# Changing a minibinder against a DinB family protein

The target is a DinB family protein from Actinomycetes.

Target sequence: MELIASNFDYHRATFLWKCEGLSDAQLRLRPVGSSALTLLGLMRHLQRVERAWFQRTLAGTTPRFHPYRTHVTTDGGEWYDESDATPAKDVYADYLKACEESRQVFAKVTVDLARIVPNPEFGDTDVRFVLQHVIEEYARHVGHADLLREAIDGVTGE

Starting binder: MTKLELAKATADEVRDDIPEFVRRQDEIEDELVDEVDRGEATYEDDLEFIKFVIPELKERLRAAAQ

Structure prediction before any mutation:
């Protein structure tokens, strides 16, 4: 279980590293013209991922999602709406807070990987499925972040 | 009116505006969370709200893709 907790922290750090050193305006860029993806929008989405899975599904609490929630575009994406003027520093602070909230419950909610938990999206699942799904969320979106960062200023790497 | 009843009424009002649907449903859930914090609603009430909202959003996204 300690290795799994460390793996989540690795993914969190990797995503934050891809956002590091960019201005508010750069974090809002849509550098892939056919996509609504932005680095800031991914950060908003991952904050919701952290709270929806660790707090609501695993811990059985009713989390408050921050007003900087992921916006849904008319073309079917769950991505940041550039009309939202929330400063990037506040989105960043909220993401860090969501990650810390997850760390605080992790040991308690992962004692039994076979425990059945309510899942309003996929139907009732076990803790193991939820952990795998959050890893999938991070792997997919860090891959998006890699390409977005490269398109913004040419930075590559892991 | 319960928050679920409000969510259903709101869904009818904002039929074709997906960003507005999401914004309004998030506001309703924030109020529901306040009620849970005060002991006036339950975790299960929030789950039932979400069980309504998620399929509604998915249907609207499918319709918009056509």
């Amino acid at each position: 279980m300690e290795l799994i907790a460390s793996n989540f922290d690795y993914h969190r750090a990797t995503f934050l590293w891809k956002c590091e050193g960019l201005s508010d305006a750069q974090l809002r860029l849509r550098p892939v013209g056919s996509s609504a993806l932005t680095l800031l929008g991914l950060m908003r989405h991952l904050q919701r991922v952290e709270r929806a899975w660790f707090q609501r599904t695993l811990a059985g609490t009713t989390p408050r999602f921050h007003p900087y929630r992921t916006h849904v575009t008319t073309d079917g994406g769950e991505w940041y709406d550039e009309s939202d003027a929330t400063p990037a520093k506040d989105v960043y602070a909220d993401y860090l807070k969501a990650c810390e909230e997850s760390r605080q419950v992790f040991a308690k909610v992962t004692v039994d990987l076979a425990r059945i938990v309510p899942n309003p999206e996929f139907g009732d699942t076990d803790v193991r499925f939820v952990l795998q799904h959050v890893i999938e969320e991070y792997a997919r979106h860090v891959g998006h972040a890699d390409l977005l960062r490269e398109a913004i200023d040419g930075v590559t790497g892991e | 009116m319960t928050k679920l009843e409000l969510a259903k009424a709101t869904a009818d009002e904002v039929r074709d505006d997906i960003p507005e649907f999401v914004r309004r449903q998030d506001e309703i859930e924030d109020e529901l969370v306040d009620e849970v914090d005060r002991g006036e609603a339950t975790y299960e009430d929030d789950l039932e709200f979400i069980k309504f909202v998620i399929p509604e959003l998915k249907e609207r996204l499918r319709a918009a893709a056509q």

All structures, and all effects on binding, are computed rather than measured.

## Alanine in place of Asp46, phenylalanine in place of Ile54

How do these changes in the binder's helix 3 fare?

Result: Predicted binding is far weaker, so the starting design remains the baseline. Asp46 touches target Thr62 and Ile54 touches target Glu121; the variant has no reliable placement to compare.

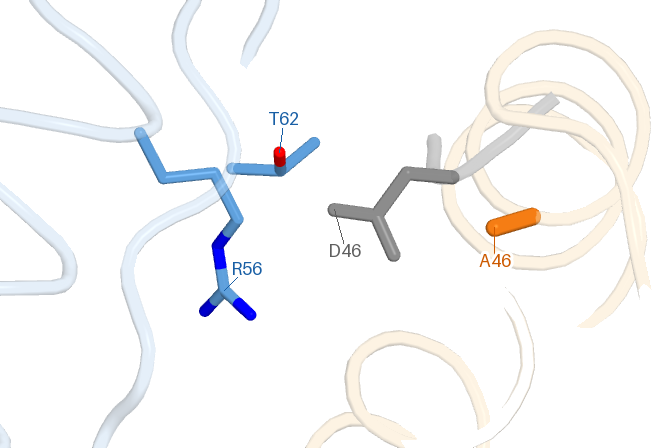
Alanine in place of Asp46 near target Arg56 and Thr62, with the old side chain gray, the new orange and target residues blue. The close-ups each come from a single predicted structure, whose polar contacts are dashed; the description keeps to bonds found in a majority of the models.

## Phenylalanine in place of Tyr43, tyrosine in place of Asp46

What if helix 3 carries its tyrosine one turn later?

Result: Predicted binding is about the same, and the baseline stays. Lacking a hydroxyl, Phe43 loses the hydrogen bond to target Arg56's backbone. The binder shifts, and Tyr46 lies against target Arg56 and Thr62, perhaps compensating.

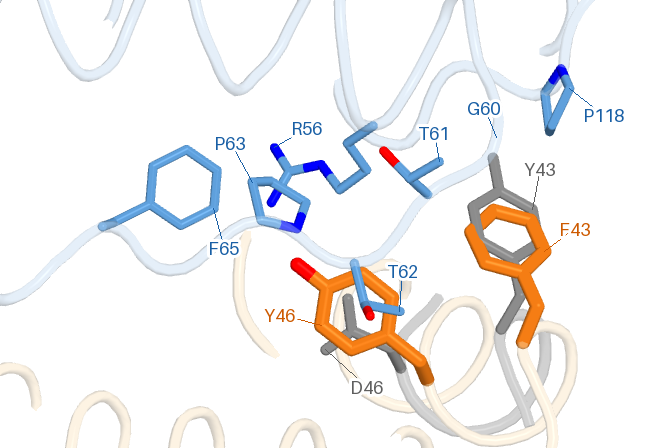
New Phe43 and Tyr46 near target Arg56 and Thr62.

## Glutamine in place of Asp34, glutamate in place of Lys58

What comes of removing one charge and reversing another?

Result: The model finds binding far less likely, with no dependable pose. Glutamine cannot keep Asp34's salt bridge to target Arg64, and Glu58 may repel target Glu121, which Lys58 grazes.

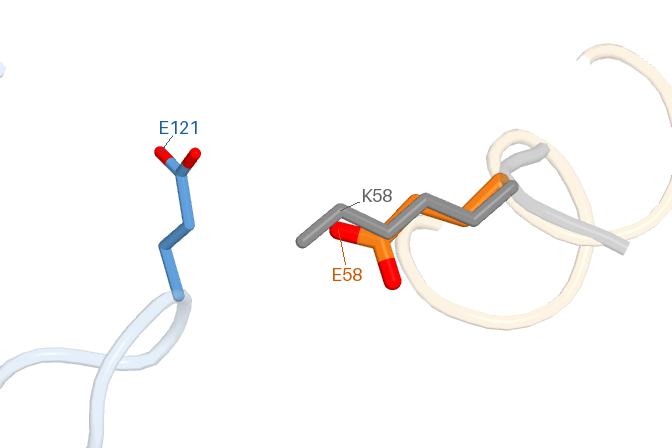
Glutamate in place of Lys58, overlaid on the baseline pose near target Glu121.

## Phenylalanine in place of Val22, tyrosine in place of Val33

How do aromatic rings fare on helix 2?

Result: This is a far poorer predicted binder. Position 22 adds target Thr70 to its Val72 contact, and position 33 spreads from target Arg64 to Thr62, Pro63 and Phe65. These wider contacts do not explain the loss.

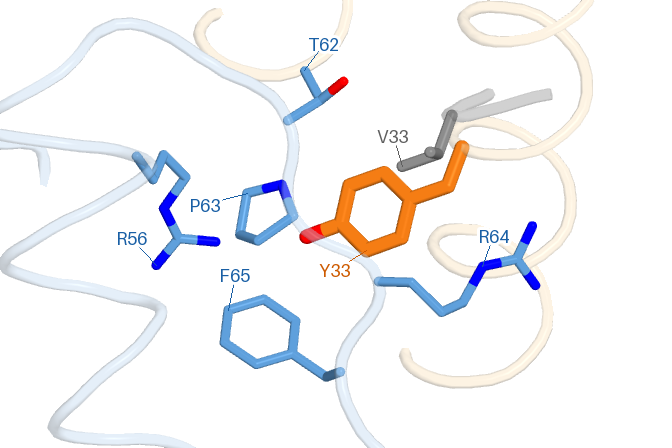
Tyrosine in place of Val33 beside target Thr62 through Phe65.

## Glutamate in place of Val33, aspartate in place of Tyr43

What do acids do near the target's arginines?

Result: Predicted binding is much weaker, and the placement is uncertain. Val33 rests on target Arg64, while Tyr43 covers target Arg56, Gly60 through Thr62, and Pro118. Charged groups probably replace that packing poorly.

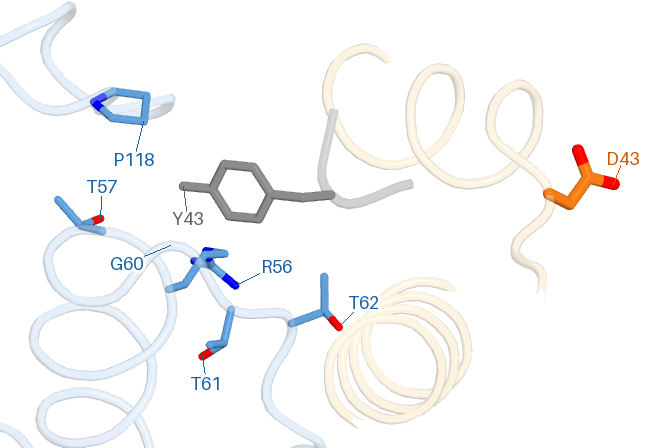
Aspartate in place of Tyr43, overlaid near target Arg56 and Gly60.

## Tyrosine in place of both Val33 and Leu47

What follows from adding a ring to each contacting helix?

Result: The variant is predicted to bind far more weakly and has no clear pose. Val33 meets target Arg64 and Leu47 meets target Pro118 and Pro120; tyrosine may be too bulky at either site.

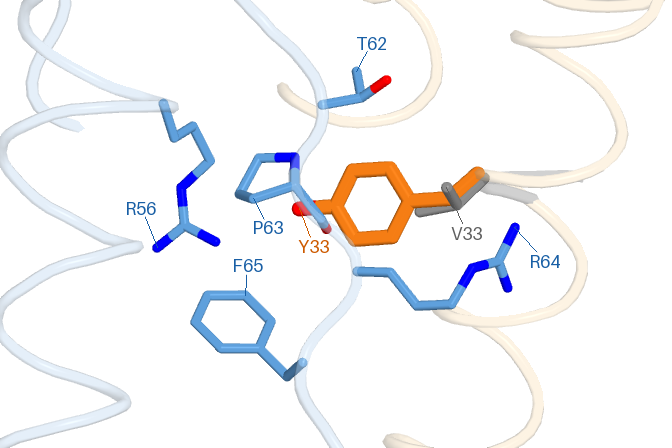
Tyrosine in place of Val33, overlaid near target Thr62 and Arg64.

## Aspartate in place of Tyr43, phenylalanine in place of Leu61

What if helix 3 loses one ring and gains another?

Result: Binding is far less likely by the model, which cannot place the variant reliably. Aspartate lacks Tyr43's broad packing surface, though enlarging Leu61 against target Gly76 could also contribute.

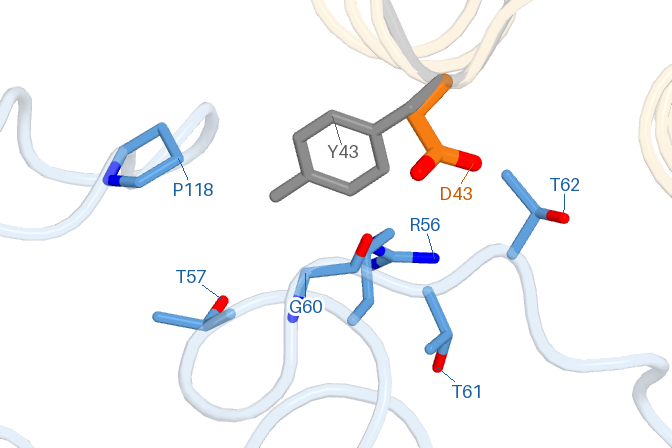
Aspartate in place of Tyr43, overlaid near target Thr61 and Pro118.

## Alanine in place of Asp37, lysine in place of Leu57

How does a less negative binder fare?

Result: Predicted binding is far weaker, with no trustworthy pose. Alanine cannot make Asp37's salt bridge to target Arg64, and lysine brings charge where Leu57 meets the target's nonpolar Val72. Either could be responsible.

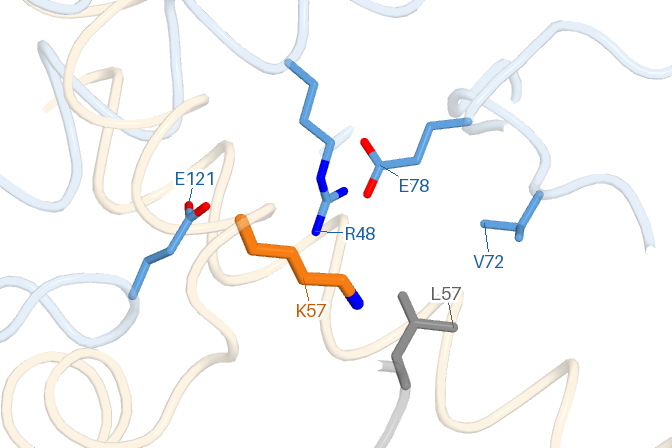
Lysine in place of Leu57, overlaid near target Val72.

## Alanine in place of Pro19, histidine in place of Leu61

What happens with a less rigid residue in helix 2 and a more polar one in helix 3?

Result: The variant is a much poorer predicted binder, of uncertain placement. Pro19 only grazes target Val72 and Leu61 touches target Gly76, modest contacts that leave so large a loss unexplained.

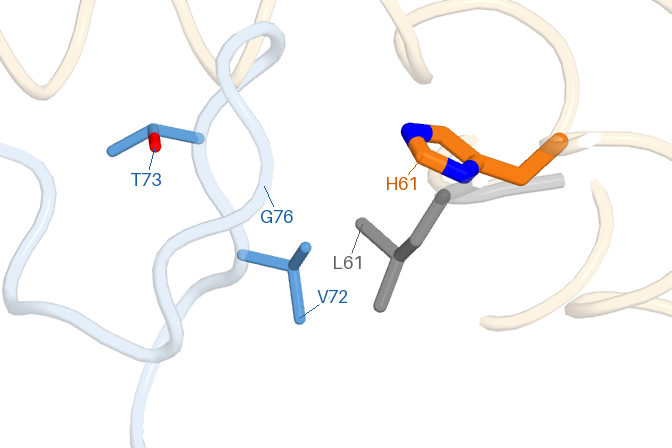
Histidine in place of Leu61, overlaid near target Val72 and Gly76.

## Isoleucine in place of Leu47, alanine in place of Ile50

What does reshaping helix 3's nonpolar face do?

Result: Predicted binding is stronger, and both changes enter the baseline. Position 47 keeps target Pro118 and trades Pro120 for Arg56, while position 50 gives up target Arg56 and keeps Pro120. Binder Lys51 gains a salt bridge to target Asp124, and binder Pro19 now rests on target Val72, although binder Asp30 loses a hydrogen bond. The pair may let the helix settle more comfortably.

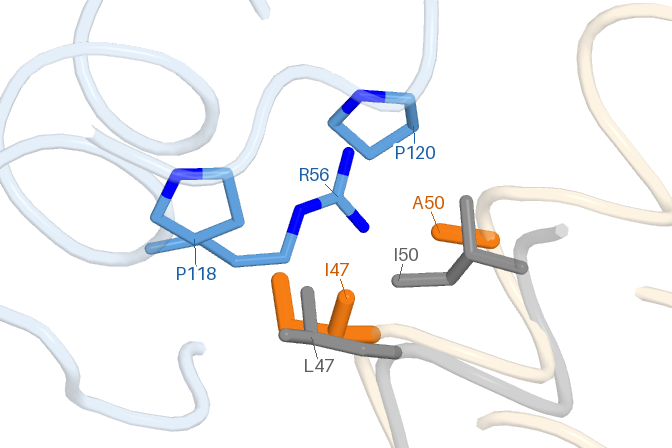
New Ile47 and Ala50 near target Arg56, Pro118 and Pro120.

## Alanine in place of Pro19, methionine in place of Leu57

How does the new baseline take two nonpolar changes?

Result: Predicted binding is much weaker, and no reliable pose emerges. Pro19 touches target Val72, whereas Leu57 now lacks a steady partner. A second loss involving Pro19 suggests that its contact or rigidity matters.

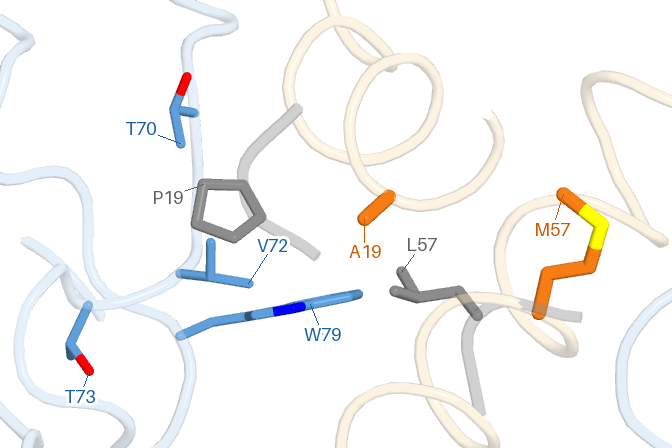
New Ala19 and Met57, overlaid near target Val72 and Trp79.

## Arginine in place of Tyr43, leucine in place of Lys58

What if a positive charge moves along helix 3?

Result: By the model, binding is far less likely and the pose unresolved. The step removes Tyr43's ring and the salt bridge Lys58 now makes with target Glu121. Arg43 may also repel target Arg56.

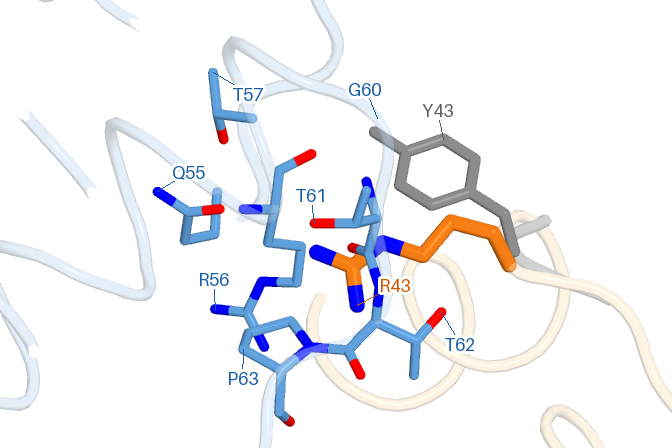
Arginine in place of Tyr43, overlaid near target Arg56 and Gly60.

## Valine in place of Ile18, threonine in place of Val33

What do two modest changes in helix 2 bring?

Result: Predicted binding is essentially unchanged, and neither is kept. Threonine, shaped like valine, preserves contact with target Thr62 and Arg64. Position 18 loosens against target Val72, and binder Pro19 loses that contact, suggesting it is dispensable.

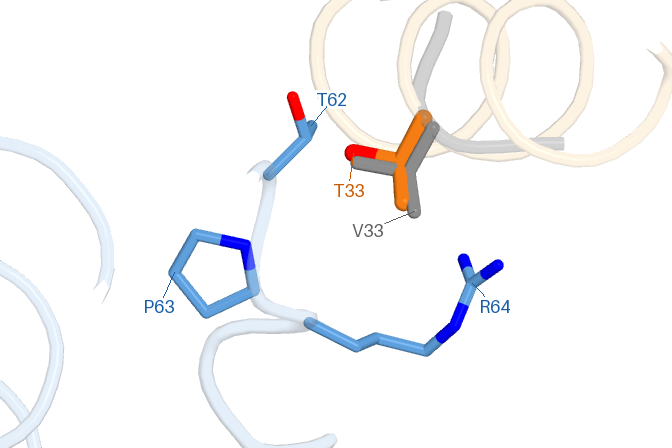
Threonine in place of Val33 beside target Thr62 and Arg64.

## Isoleucine in place of Pro19, threonine in place of Tyr43

What happens when two rings give way to branched side chains?

Result: This is a far poorer predicted binder, with no convincing placement. Threonine is probably too short to span target Arg56, Gly60, Thr61 and Pro118 as Tyr43 does. Replacing Pro19, beside target Val72, may also alter helix 2.

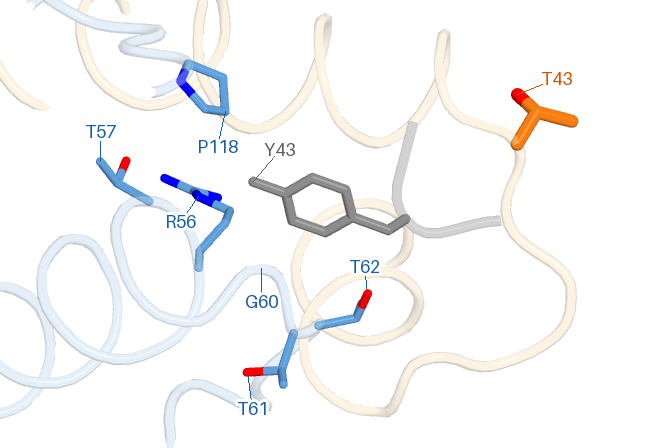
Threonine in place of Tyr43, overlaid near target Arg56 and Pro118.

## Methionine in place of Gln25, tyrosine in place of Asp46

How does a less polar residue on each contacting helix fare?

Result: The design is predicted to bind more tightly and becomes the baseline. Tyr46 keeps Asp46's contact with target Thr62 and adds Arg56, whose flat charged group suits aromatic rings. Binder Glu29 loses its salt bridge to that arginine. Position 25 has no steady partner before or after, but Tyr46 is never tested alone, so credit stays with the pair.

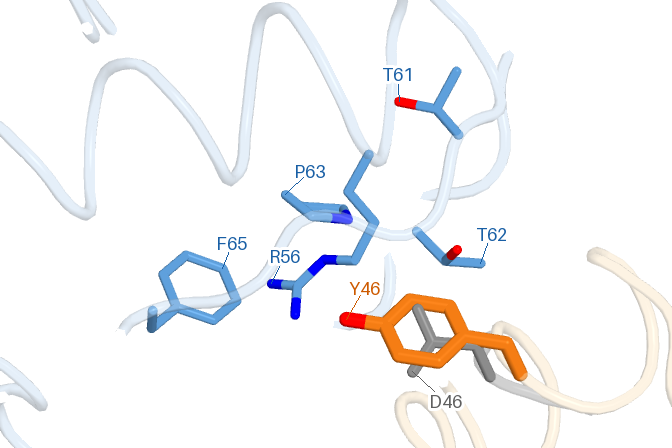
Tyrosine in place of Asp46 beside target Arg56 and Thr62.

## Valine in place of Pro55, glutamate in place of Lys58

What if helix 3 loses a proline and reverses a charge?

Result: Predicted binding is far weaker, leaving the pose in doubt. Lys58's salt bridge to target Glu121 gives way to likely repulsion. Pro55 only brushes target Pro120, but may shape the helix.

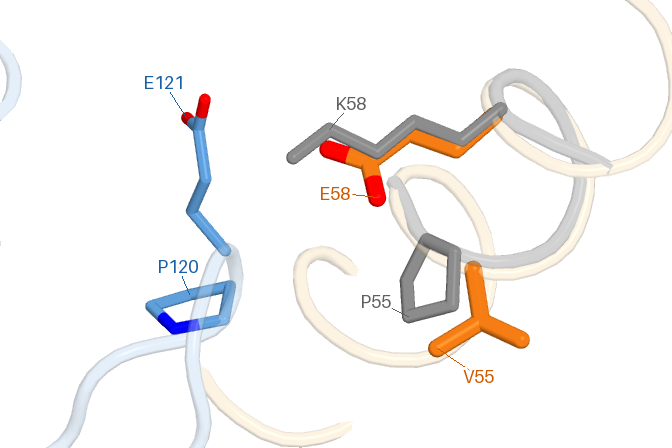
New Val55 and Glu58, overlaid near target Pro120 and Glu121.

## Aspartate in place of Glu29, valine in place of Ala50

What comes of a shorter acid on helix 2 and more bulk on helix 3?

Result: The model finds binding more likely, and both changes are kept. Whereas Glu29 only skims target Arg56 and Phe65, Asp29 lies against target Tyr68 and hydrogen-bonds to it. Val50 keeps target Pro120 and also reaches Arg56, while binder Leu61 gains target His71. Either change could drive the gain.

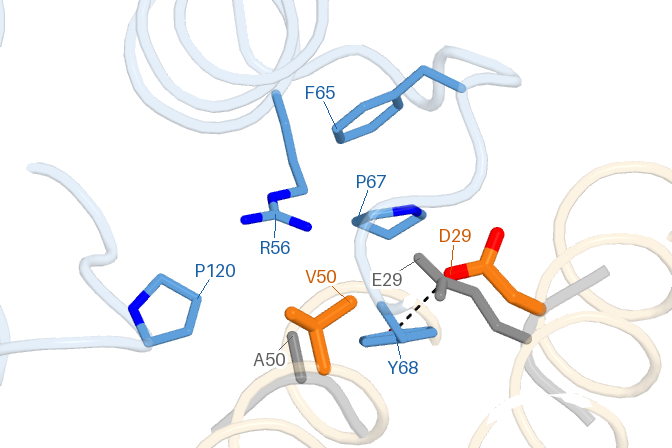
New Asp29 and Val50 near target Arg56, Tyr68 and Pro120.

## What does this target want from a binder?

The best design, a far better predicted binder than the start, carries Met25, Asp29, Tyr46, Ile47 and Val50.

Final binder: MTKLELAKATADEVRDDIPEFVRRMDEIDDELVDEVDRGEATYEDYIEFVKFVIPELKERLRAAAQ

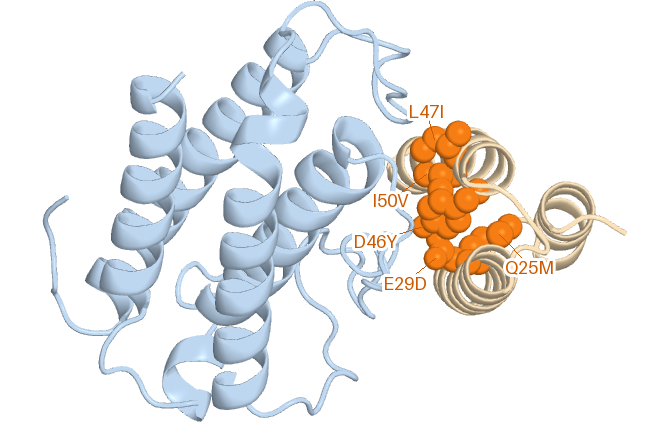
The final complex, with the target pale blue, the binder pale orange and changed side chains as orange spheres.

On binder helix 2, the predictions favor acids: Asp26 for target Arg69, Asp29 for target Tyr68, Asp30 for target His66, and Asp34 and Asp37 for target Arg64. Position 33 suits a compact residue such as valine or threonine.

On helix 3, they favor aromatic rings at 43 and 46, by target Arg56 and the following loop, and branched nonpolar residues at 47 and 50, by target Pro118 and Pro120. Binder Lys51 and Lys58 pair with target Asp124 and Glu121. Nonpolar residues from both helices, including Val22, Met25, Ile54 and Leu57, surround target Tyr68.

The predictions disfavor nonaromatic residues at binder position 43, rings at 33, replacing Pro19, and removing the salt-bridging charges at 34, 37 or 58. Because every step pairs two changes, each of these preferences remains an inference.